A surface that mixes tyrosine rings, small aliphatic side chains and basic groups poses a problem of matching: a partner must cover nonpolar atoms without stripping water from charges it cannot compensate. The strands and loops of the target, an RHS repeat domain-containing protein from Enterobacteriaceae, presented such a surface to a helical minibinder of 84 residues. All structures and binding outcomes described here came from computational prediction, not from measurement.

Target sequence: YAEAGRLKAQTDAAGRRTEYRLHMASGAVTAVTGPDGRTVRYGYNSQRQVTSVTYPDGLRSSREYDERGRLTAETSRSGETTRYSYDDPASEL

Starting binder: SNKSYSELAKEAKEEIDRKAKERGITIDLSGLTENQLAYLQMAIEAFKEARKNGDSEFAQAALIGIASSLLGEKWEDFMDIIKN

Folding the sequences together gives this model.
């Protein structure tokens, strides 16, 4: 299936090329492909917050948020979850 | 110790504005809400902690996603000022 978005490329001093796929409206990075062709992909919720990062090996980190946009859970690529709870309106992270 | 979302947002704005000025660039934060600024600050702090622990590739990838979604085209300049 065709990928949506704009492509942008950067070449470092050693000639290594990295490609970024950018969301058309927001400019948010949806994928990064390194010089070796391996790709990191990003998922976002409707509030433009990162909900997932998928690494080239297929492992994924994820994030959950409450209705006020505060981070409530973070799951690492290894599957370990840290959860956060908040008093209204301010909490220690 | 404990920081409110208002304090996190203020810290993000102050640090980003200061570092951008030091480098002669402009990163416009006026379009971000307090919650978005606080979220950005939490991401900056997580990146710095992960880099201290030797996990800079993972930490950088997450911050790129967050910065690009909030700052648009300025995300590259933002990454430059935060990594230093």
């Amino acid at each position: 299936y065709a990928e949506a978005g704009r492509l942008k490329a950067q070449t470092d001093a050693a000639g290594r090329r990295t490609e970024y796929r950018l969301h058309m409206a927001s400019g948010a990075v949806t994928a990064v492909t390194g010089p070796d062709g391996r790709t990191v992909r990003y998922g976002y919720n409707s509030q433009r917050q990162v909900t997932s990062v998928t690494y080239p090996d297929g492992l994924r980190s994820s994030r959950e948020y409450d209705e006020r946009g505060r981070l409530t859970a973070e799951t690492s690529r290894s599957g370990e979850t840290t959860r956060y709870s908040y008093d209204d309106p301010a909490s220690e992270l | 110790s404990n920081k409110s979302y208002s304090e996190l947002a203020k810290e993000a704005k102050e640090e980003i504005d200061r570092k951008a000025k030091e480098r002669g660039i402009t990163i416009d934060l006026s379009g971000l809400t307090e919650n978005q600024l606080a979220y950005l600050q939490m991401a900056i702090e997580a990146f710095k902690e992960a880099r201290k622990n030797g996990d800079s590739e993972f930490a950088q990838a997450a911050l790129i996603g967050i910065a690009s979604s909030l700052l648009g085209e300025k995300w590259e300049d933002f990454m430059d000022i935060i990594k230093n």

Each mutant was made from the running best, initially the starting binder, and compared with it.

## Mutant 1: G65A

The G65A mutant's predicted engagement with the target faded. Gly65, in the binder's third helix, had made a backbone hydrogen bond to target Tyr44; with alanine there, the binder could not be placed with confidence. The helix probably approached the target too closely to leave room for even a methyl group. Glycine was retained.

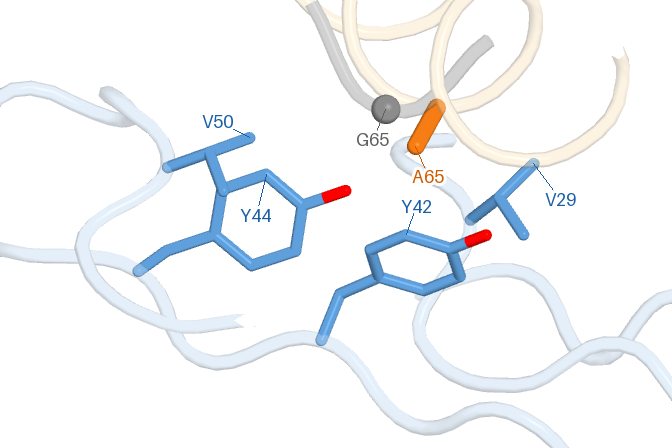
G65A beside target Val29, Tyr42, Tyr44 and Val50, with the old side chain in gray, the new one in orange and target residues in blue. The close-ups each come from a single predicted structure, whose polar contacts are dashed; a bond that most other predictions lack is treated as absent in the text.

## Mutant 2: M42D

When the binder took on M42D, its modelled engagement was impaired. Met42, in the second helix, had rested against target Leu71, whereas the mutant had no reliable bound position. A short, charged aspartate was presumably a poor substitute for a flexible nonpolar chain beside leucine, and the change was dropped.

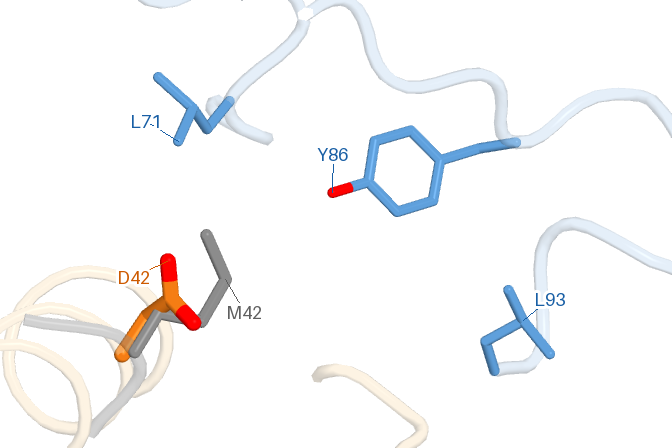
M42D with target Leu71, Tyr86 and Leu93.

## Mutant 3: Y5F

With the binder carrying Y5F, its computed affinity held about steady. Tyr5, in the first helix, lay against target Arg70. Phenylalanine kept that contact and also reached target Tyr86, which suggested that the ring could serve here without its hydroxyl. The added contact brought no clear advantage, so tyrosine stayed.

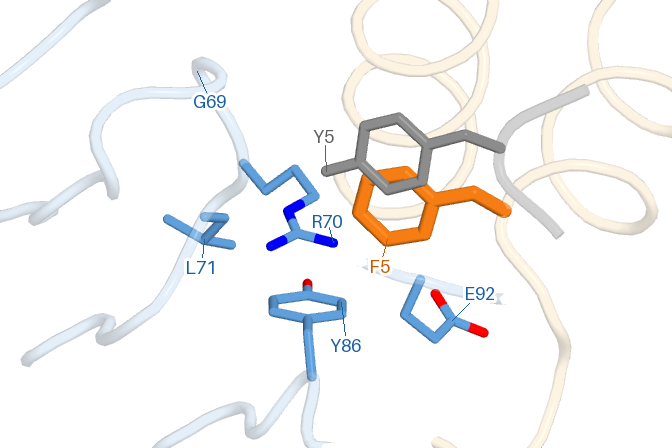
Y5F near target Arg70, Leu71 and Tyr86.

## Mutant 4: I66L

Against the target, I66L made for a worse predicted binder. Ile66, in the third helix, had packed against target Val50, but the leucine mutant found no dependable docking arrangement. Because the two side chains are isomers with similar nonpolar character, the loss pointed to shape, specifically where the chain branches. Isoleucine was kept.

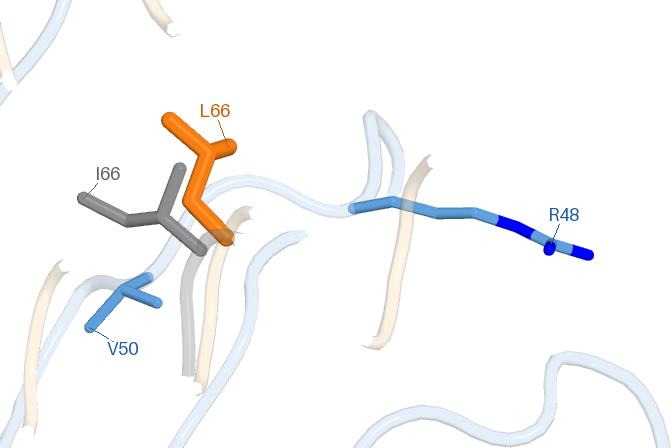
I66L, laid onto the earlier design's pose, with target Arg48 and Val50.

## Mutant 5: S68T

The S68T mutant's engagement was predicted to weaken. Ser68, in the third helix, had nestled against target Ala28 and Val29 and hydrogen-bonded to the backbone of the latter. Threonine also offered a hydroxyl, yet the binder's placement became uncertain, perhaps because the extra methyl group crowded this target loop. Serine remained.

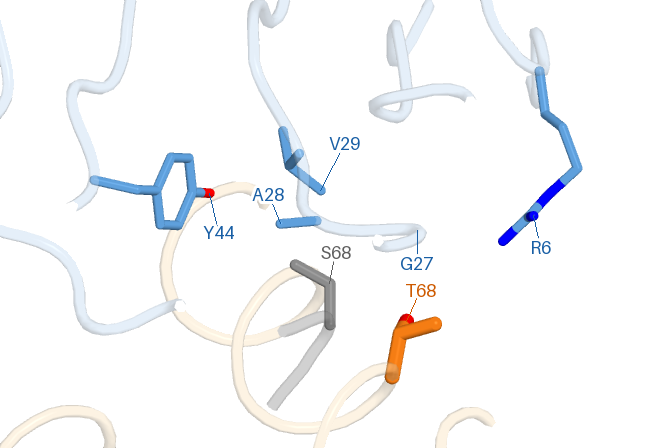
S68T beside target Gly27, Ala28, Val29 and Tyr44.

## Mutant 6: F58E

Once the binder took on F58E, its predicted engagement was enhanced. Phe58, in the third helix, had leaned on target Tyr55 and Arg77. Glutamate preserved both contacts and added a salt bridge to that arginine, while binder Tyr5 gained a hydrogen bond to target Tyr86. The likely explanation was that glutamate's methylene groups supplied packing while its carboxylate matched the neighboring charge. This mutant became the running best.

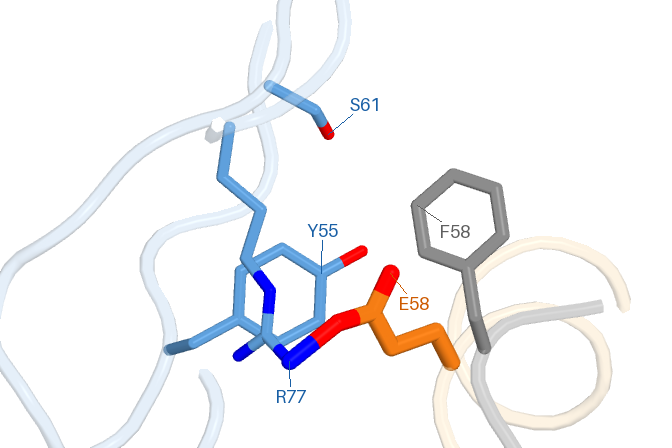
F58E with target Tyr55, Ser61 and Arg77.

## Mutant 7: A61K

With A61K in the binder, the expected affinity fell sharply. Ala61, in the third helix, had hydrogen-bonded through its backbone to target Tyr42, and no trustworthy complex emerged with lysine. The nearby target surface was largely aromatic and aliphatic, so burying a charge there may have been costly. The change was discarded.

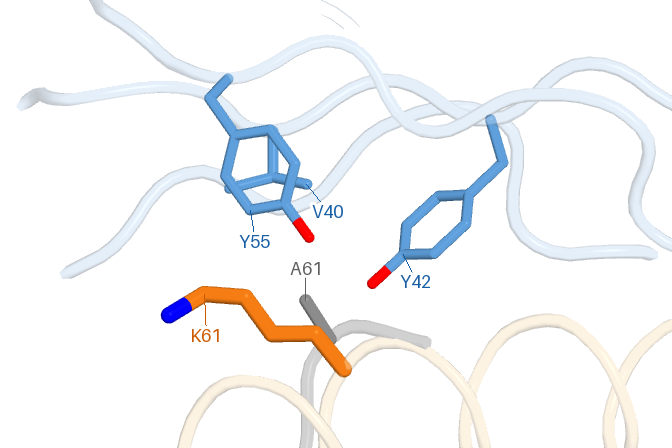
A61K among target Val40, Tyr42 and Tyr55.

## Mutant 8: A61E and S69L

Together, A61E and S69L made for a far worse binder in the prediction. Both lay in the third helix, where Ala61 had bonded to target Tyr42, and Ser69 had touched target Tyr44 and hydrogen-bonded to the backbone of target Arg48. The double mutant could not be positioned reliably. The new charge, the lost hydroxyl or leucine's bulk could each have contributed, but their effects were not separable. Neither change was kept.

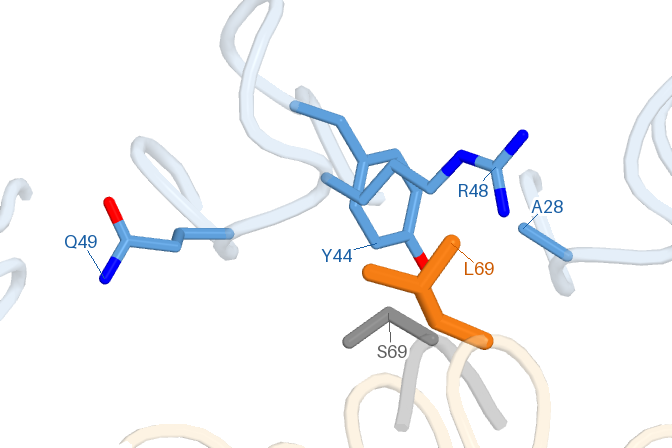
S69L beside target Ala28, Tyr44, Arg48 and Gln49.

## Mutant 9: E58L

The E58L mutant's modelled engagement faded severely. Binder Glu58 had contacted target Tyr55 and formed a salt bridge with target Arg77; leucine could make no such bridge, and the binding mode became doubtful. Taken with the earlier phenylalanine, this suggested that nonpolar packing alone was no match for an acidic group here. Glutamate stayed.

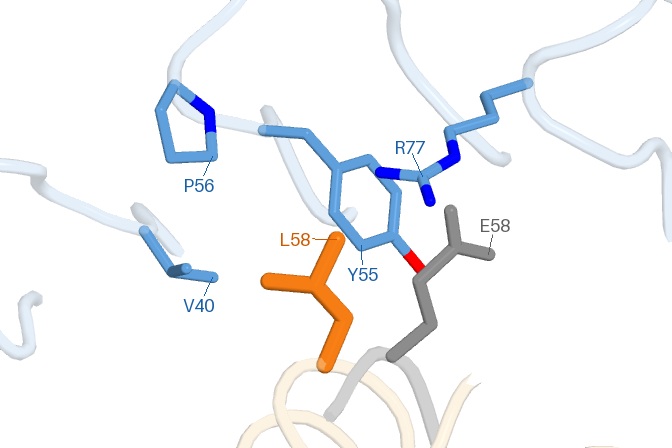
E58L with target Val40, Tyr55, Pro56 and Arg77.

## Mutant 10: S68D

When the binder acquired S68D, its computed engagement was greatly impaired. The close fit of binder Ser68 against target Ala28 and Val29 gave way to an unsettled complex. Aspartate is larger than serine, costly to dehydrate and unable to donate a side-chain hydrogen bond when ionized. As with threonine, the site seemed to resist a larger group, and serine was retained.

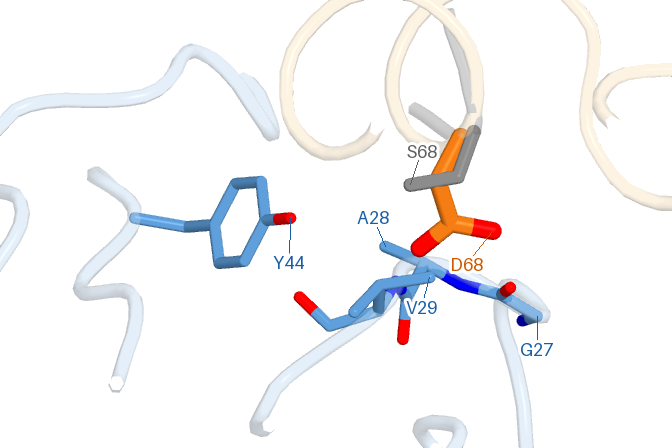
S68D, superimposed on the earlier design's pose, with target Gly27, Ala28, Val29 and Tyr44.

## Mutant 11: I64V

With the binder bearing I64V, its predicted affinity hardly moved. Isoleucine and valine at this third-helix position both met target Val29. Valine is one carbon shorter but similarly branched and nonpolar, which apparently sufficed. The running best kept isoleucine.

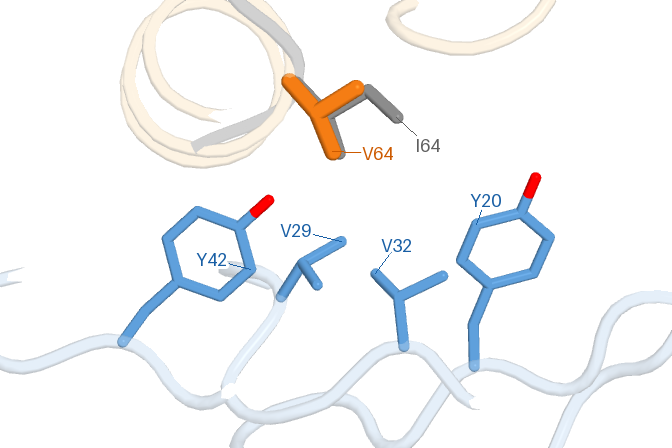
I64V near target Tyr20, Val29, Val32 and Tyr42.

## Mutant 12: E76L

Against this target, E76L made for a better predicted binder. Glu76, in the fourth helix, had formed a salt bridge with target Lys8. Leucine instead settled against that lysine and target Tyr20. An exposed ion pair competes with water and often contributes little, so covering the lysine's hydrocarbon stem and an aromatic ring may have been worth more. The change was carried forward.

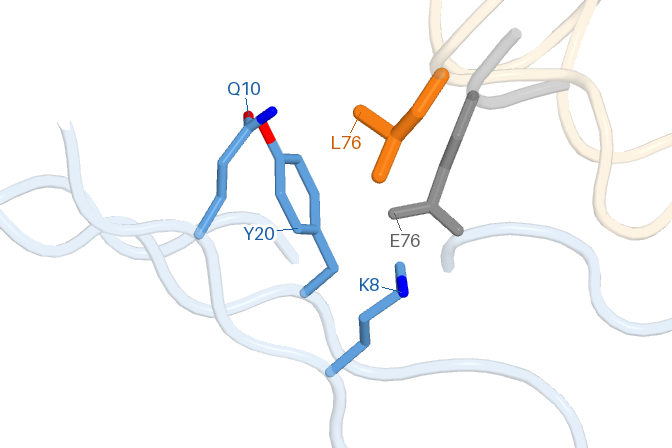
E76L with target Lys8, Gln10 and Tyr20.

## Mutant 13: A61Y

The A61Y mutant's engagement was predicted to intensify. In the running best, Ala61 had touched target Tyr55 and made its backbone hydrogen bond to target Tyr42. Tyrosine kept both interactions and extended to target Val32 and Val40, apparently covering nonpolar surface beyond alanine's reach. Size alone was therefore unlikely to explain the earlier result with lysine. Tyr61 joined the running best.

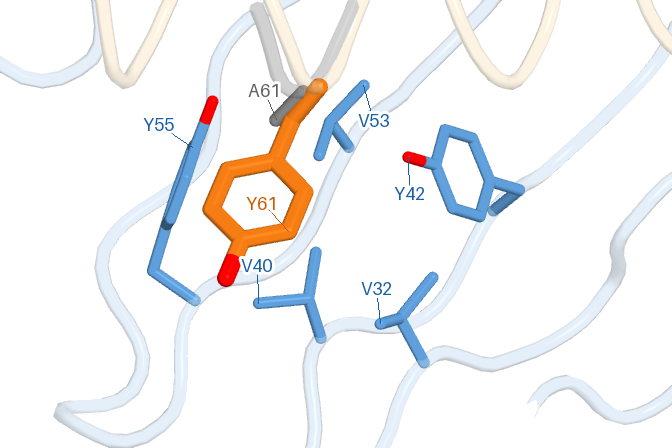
A61Y among target Val32, Val40, Tyr42, Val53 and Tyr55.

## Mutant 14: W75F

When the binder took on W75F, its modelled engagement was largely preserved. Like tryptophan, phenylalanine at this fourth-helix position lay across target Tyr20, Leu22 and Val29. Binder Glu73 also gained a salt bridge to target Arg6 and a contact with target Leu22. The smaller ring seemed adequate, although those additions could have masked a loss. Tryptophan stayed.

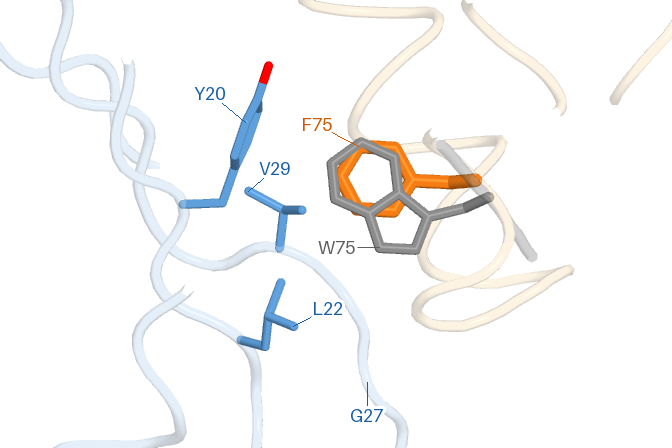
W75F beside target Tyr20, Leu22, Gly27 and Val29.

## Mutant 15: I64N

With the binder carrying I64N, its computed affinity dropped steeply. Ile64 had packed against target Val29, whereas asparagine only grazed target Val29, Val32 and Tyr42. Binder Tyr61 also lost its contact with target Val32. Since valine had been tolerated, the probable cause was a polar amide fitting poorly into a nonpolar cluster. The change was dropped.

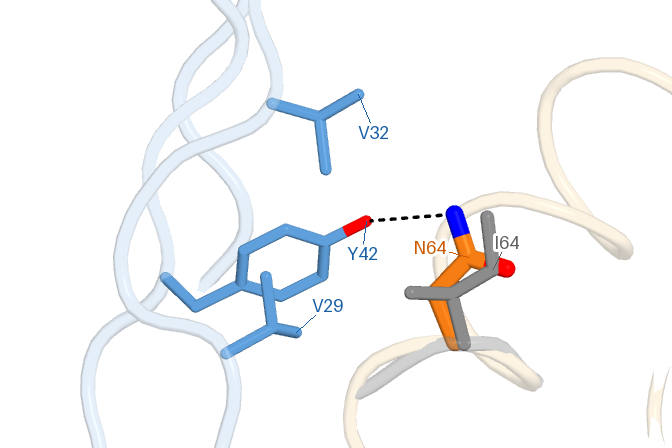
I64N with target Val29, Val32 and Tyr42.

## Mutant 16: E14K and Y39E

In combination, E14K and Y39E made for a better binder by prediction. Position 14, in the first helix, had no persistent target contact with either side chain. Tyr39, in the second, had packed against target Gln49 and Tyr65 and hydrogen-bonded to that tyrosine and the backbone of target Val50; glutamate made only a hydrogen bond to Gln49. These contacts did not explain the gain, and neither change could be credited alone. Both were carried forward.

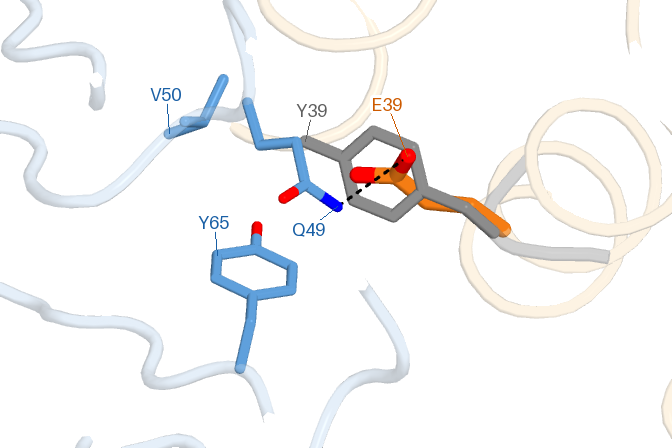
Y39E beside target Gln49, Val50 and Tyr65.

## Mutant 17: N35S

The N35S mutant's expected engagement remained about level. Asn35, in the second helix, hydrogen-bonded to the backbone of target Arg68, and serine did the same. Either small polar side chain appeared able to serve this target loop. The running best retained asparagine.

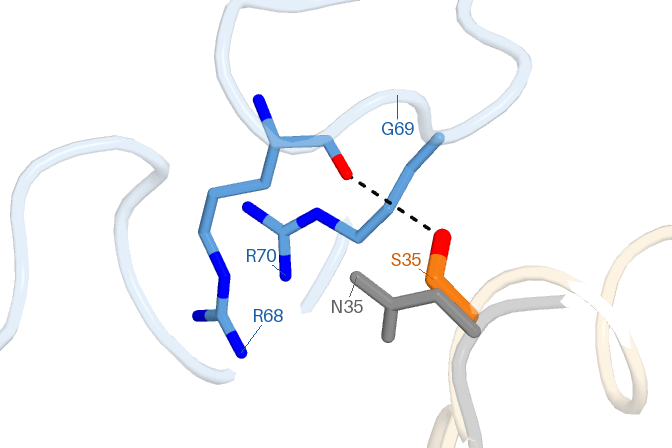
N35S with target Arg68, Gly69 and Arg70.

## Mutant 18: M42I

After the binder took on M42I, its predicted engagement was essentially preserved. Met42 now touched target Leu71 and Tyr84, while isoleucine kept only the tyrosine contact. Set beside the aspartate result, this suggested that nonpolar character mattered more here than exact shape. Methionine was kept.

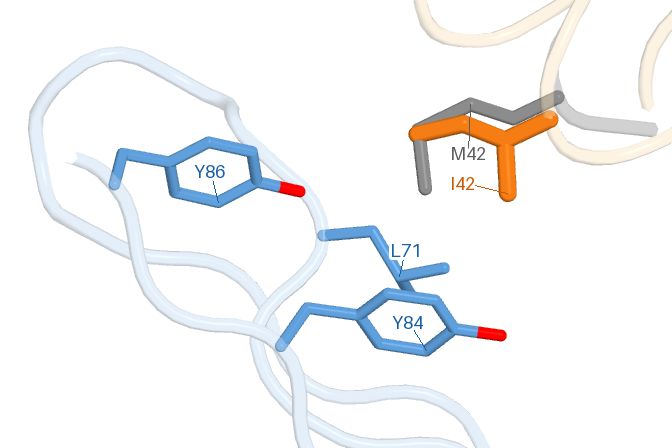
M42I near target Leu71, Tyr84 and Tyr86.

## The overall best and the target's preferences

The overall best was mutant 16, which carried E14K, Y39E, F58E, A61Y and E76L. It was predicted to be a far better binder than the starting design, with a confidently modelled interface.

Final binder: SNKSYSELAKEAKKEIDRKAKERGITIDLSGLTENQLAELQMAIEAFKEARKNGDSEEAQYALIGIASSLLGEKWLDFMDIIKN

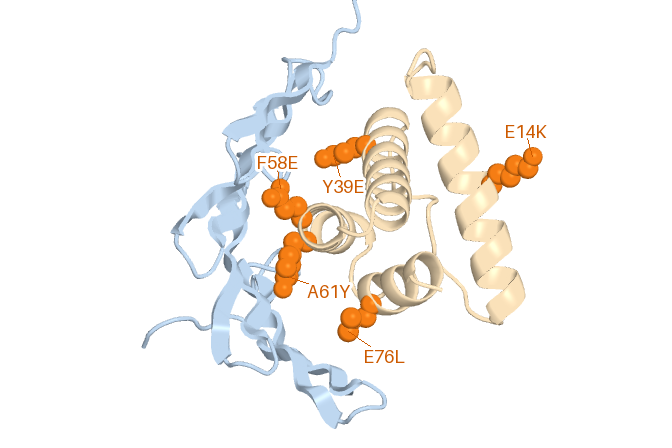
The whole final complex, with the target in pale blue, the binder in pale orange and side chains that differ from the start as orange spheres.

The binder's third helix carried much of the interface. There the predictions favored glutamate at 58, paired with target Arg77; tyrosine at 61, spanning target Val32, Val40 and Tyr55; and isoleucine or valine at 64, against target Val29. They also favored keeping binder Gly65, Ile66 and Ser68, where even conservative replacements fared worse. Binder Ser69 bonded to the target backbone but was never changed alone.

Elsewhere on the binder, the predictions preferred leucine to glutamate at 76, and accepted either aromatic residue tried at 5 and 75, asparagine or serine at 35, and methionine or isoleucine at 42. Lys14 and Glu39 were supported only as a pair. The changes to avoid were added bulk at 65 or 68, shifted branching at 66, aspartate at 42, lysine at 61, a polar amide at 64 and a nonpolar replacement for the acid at 58.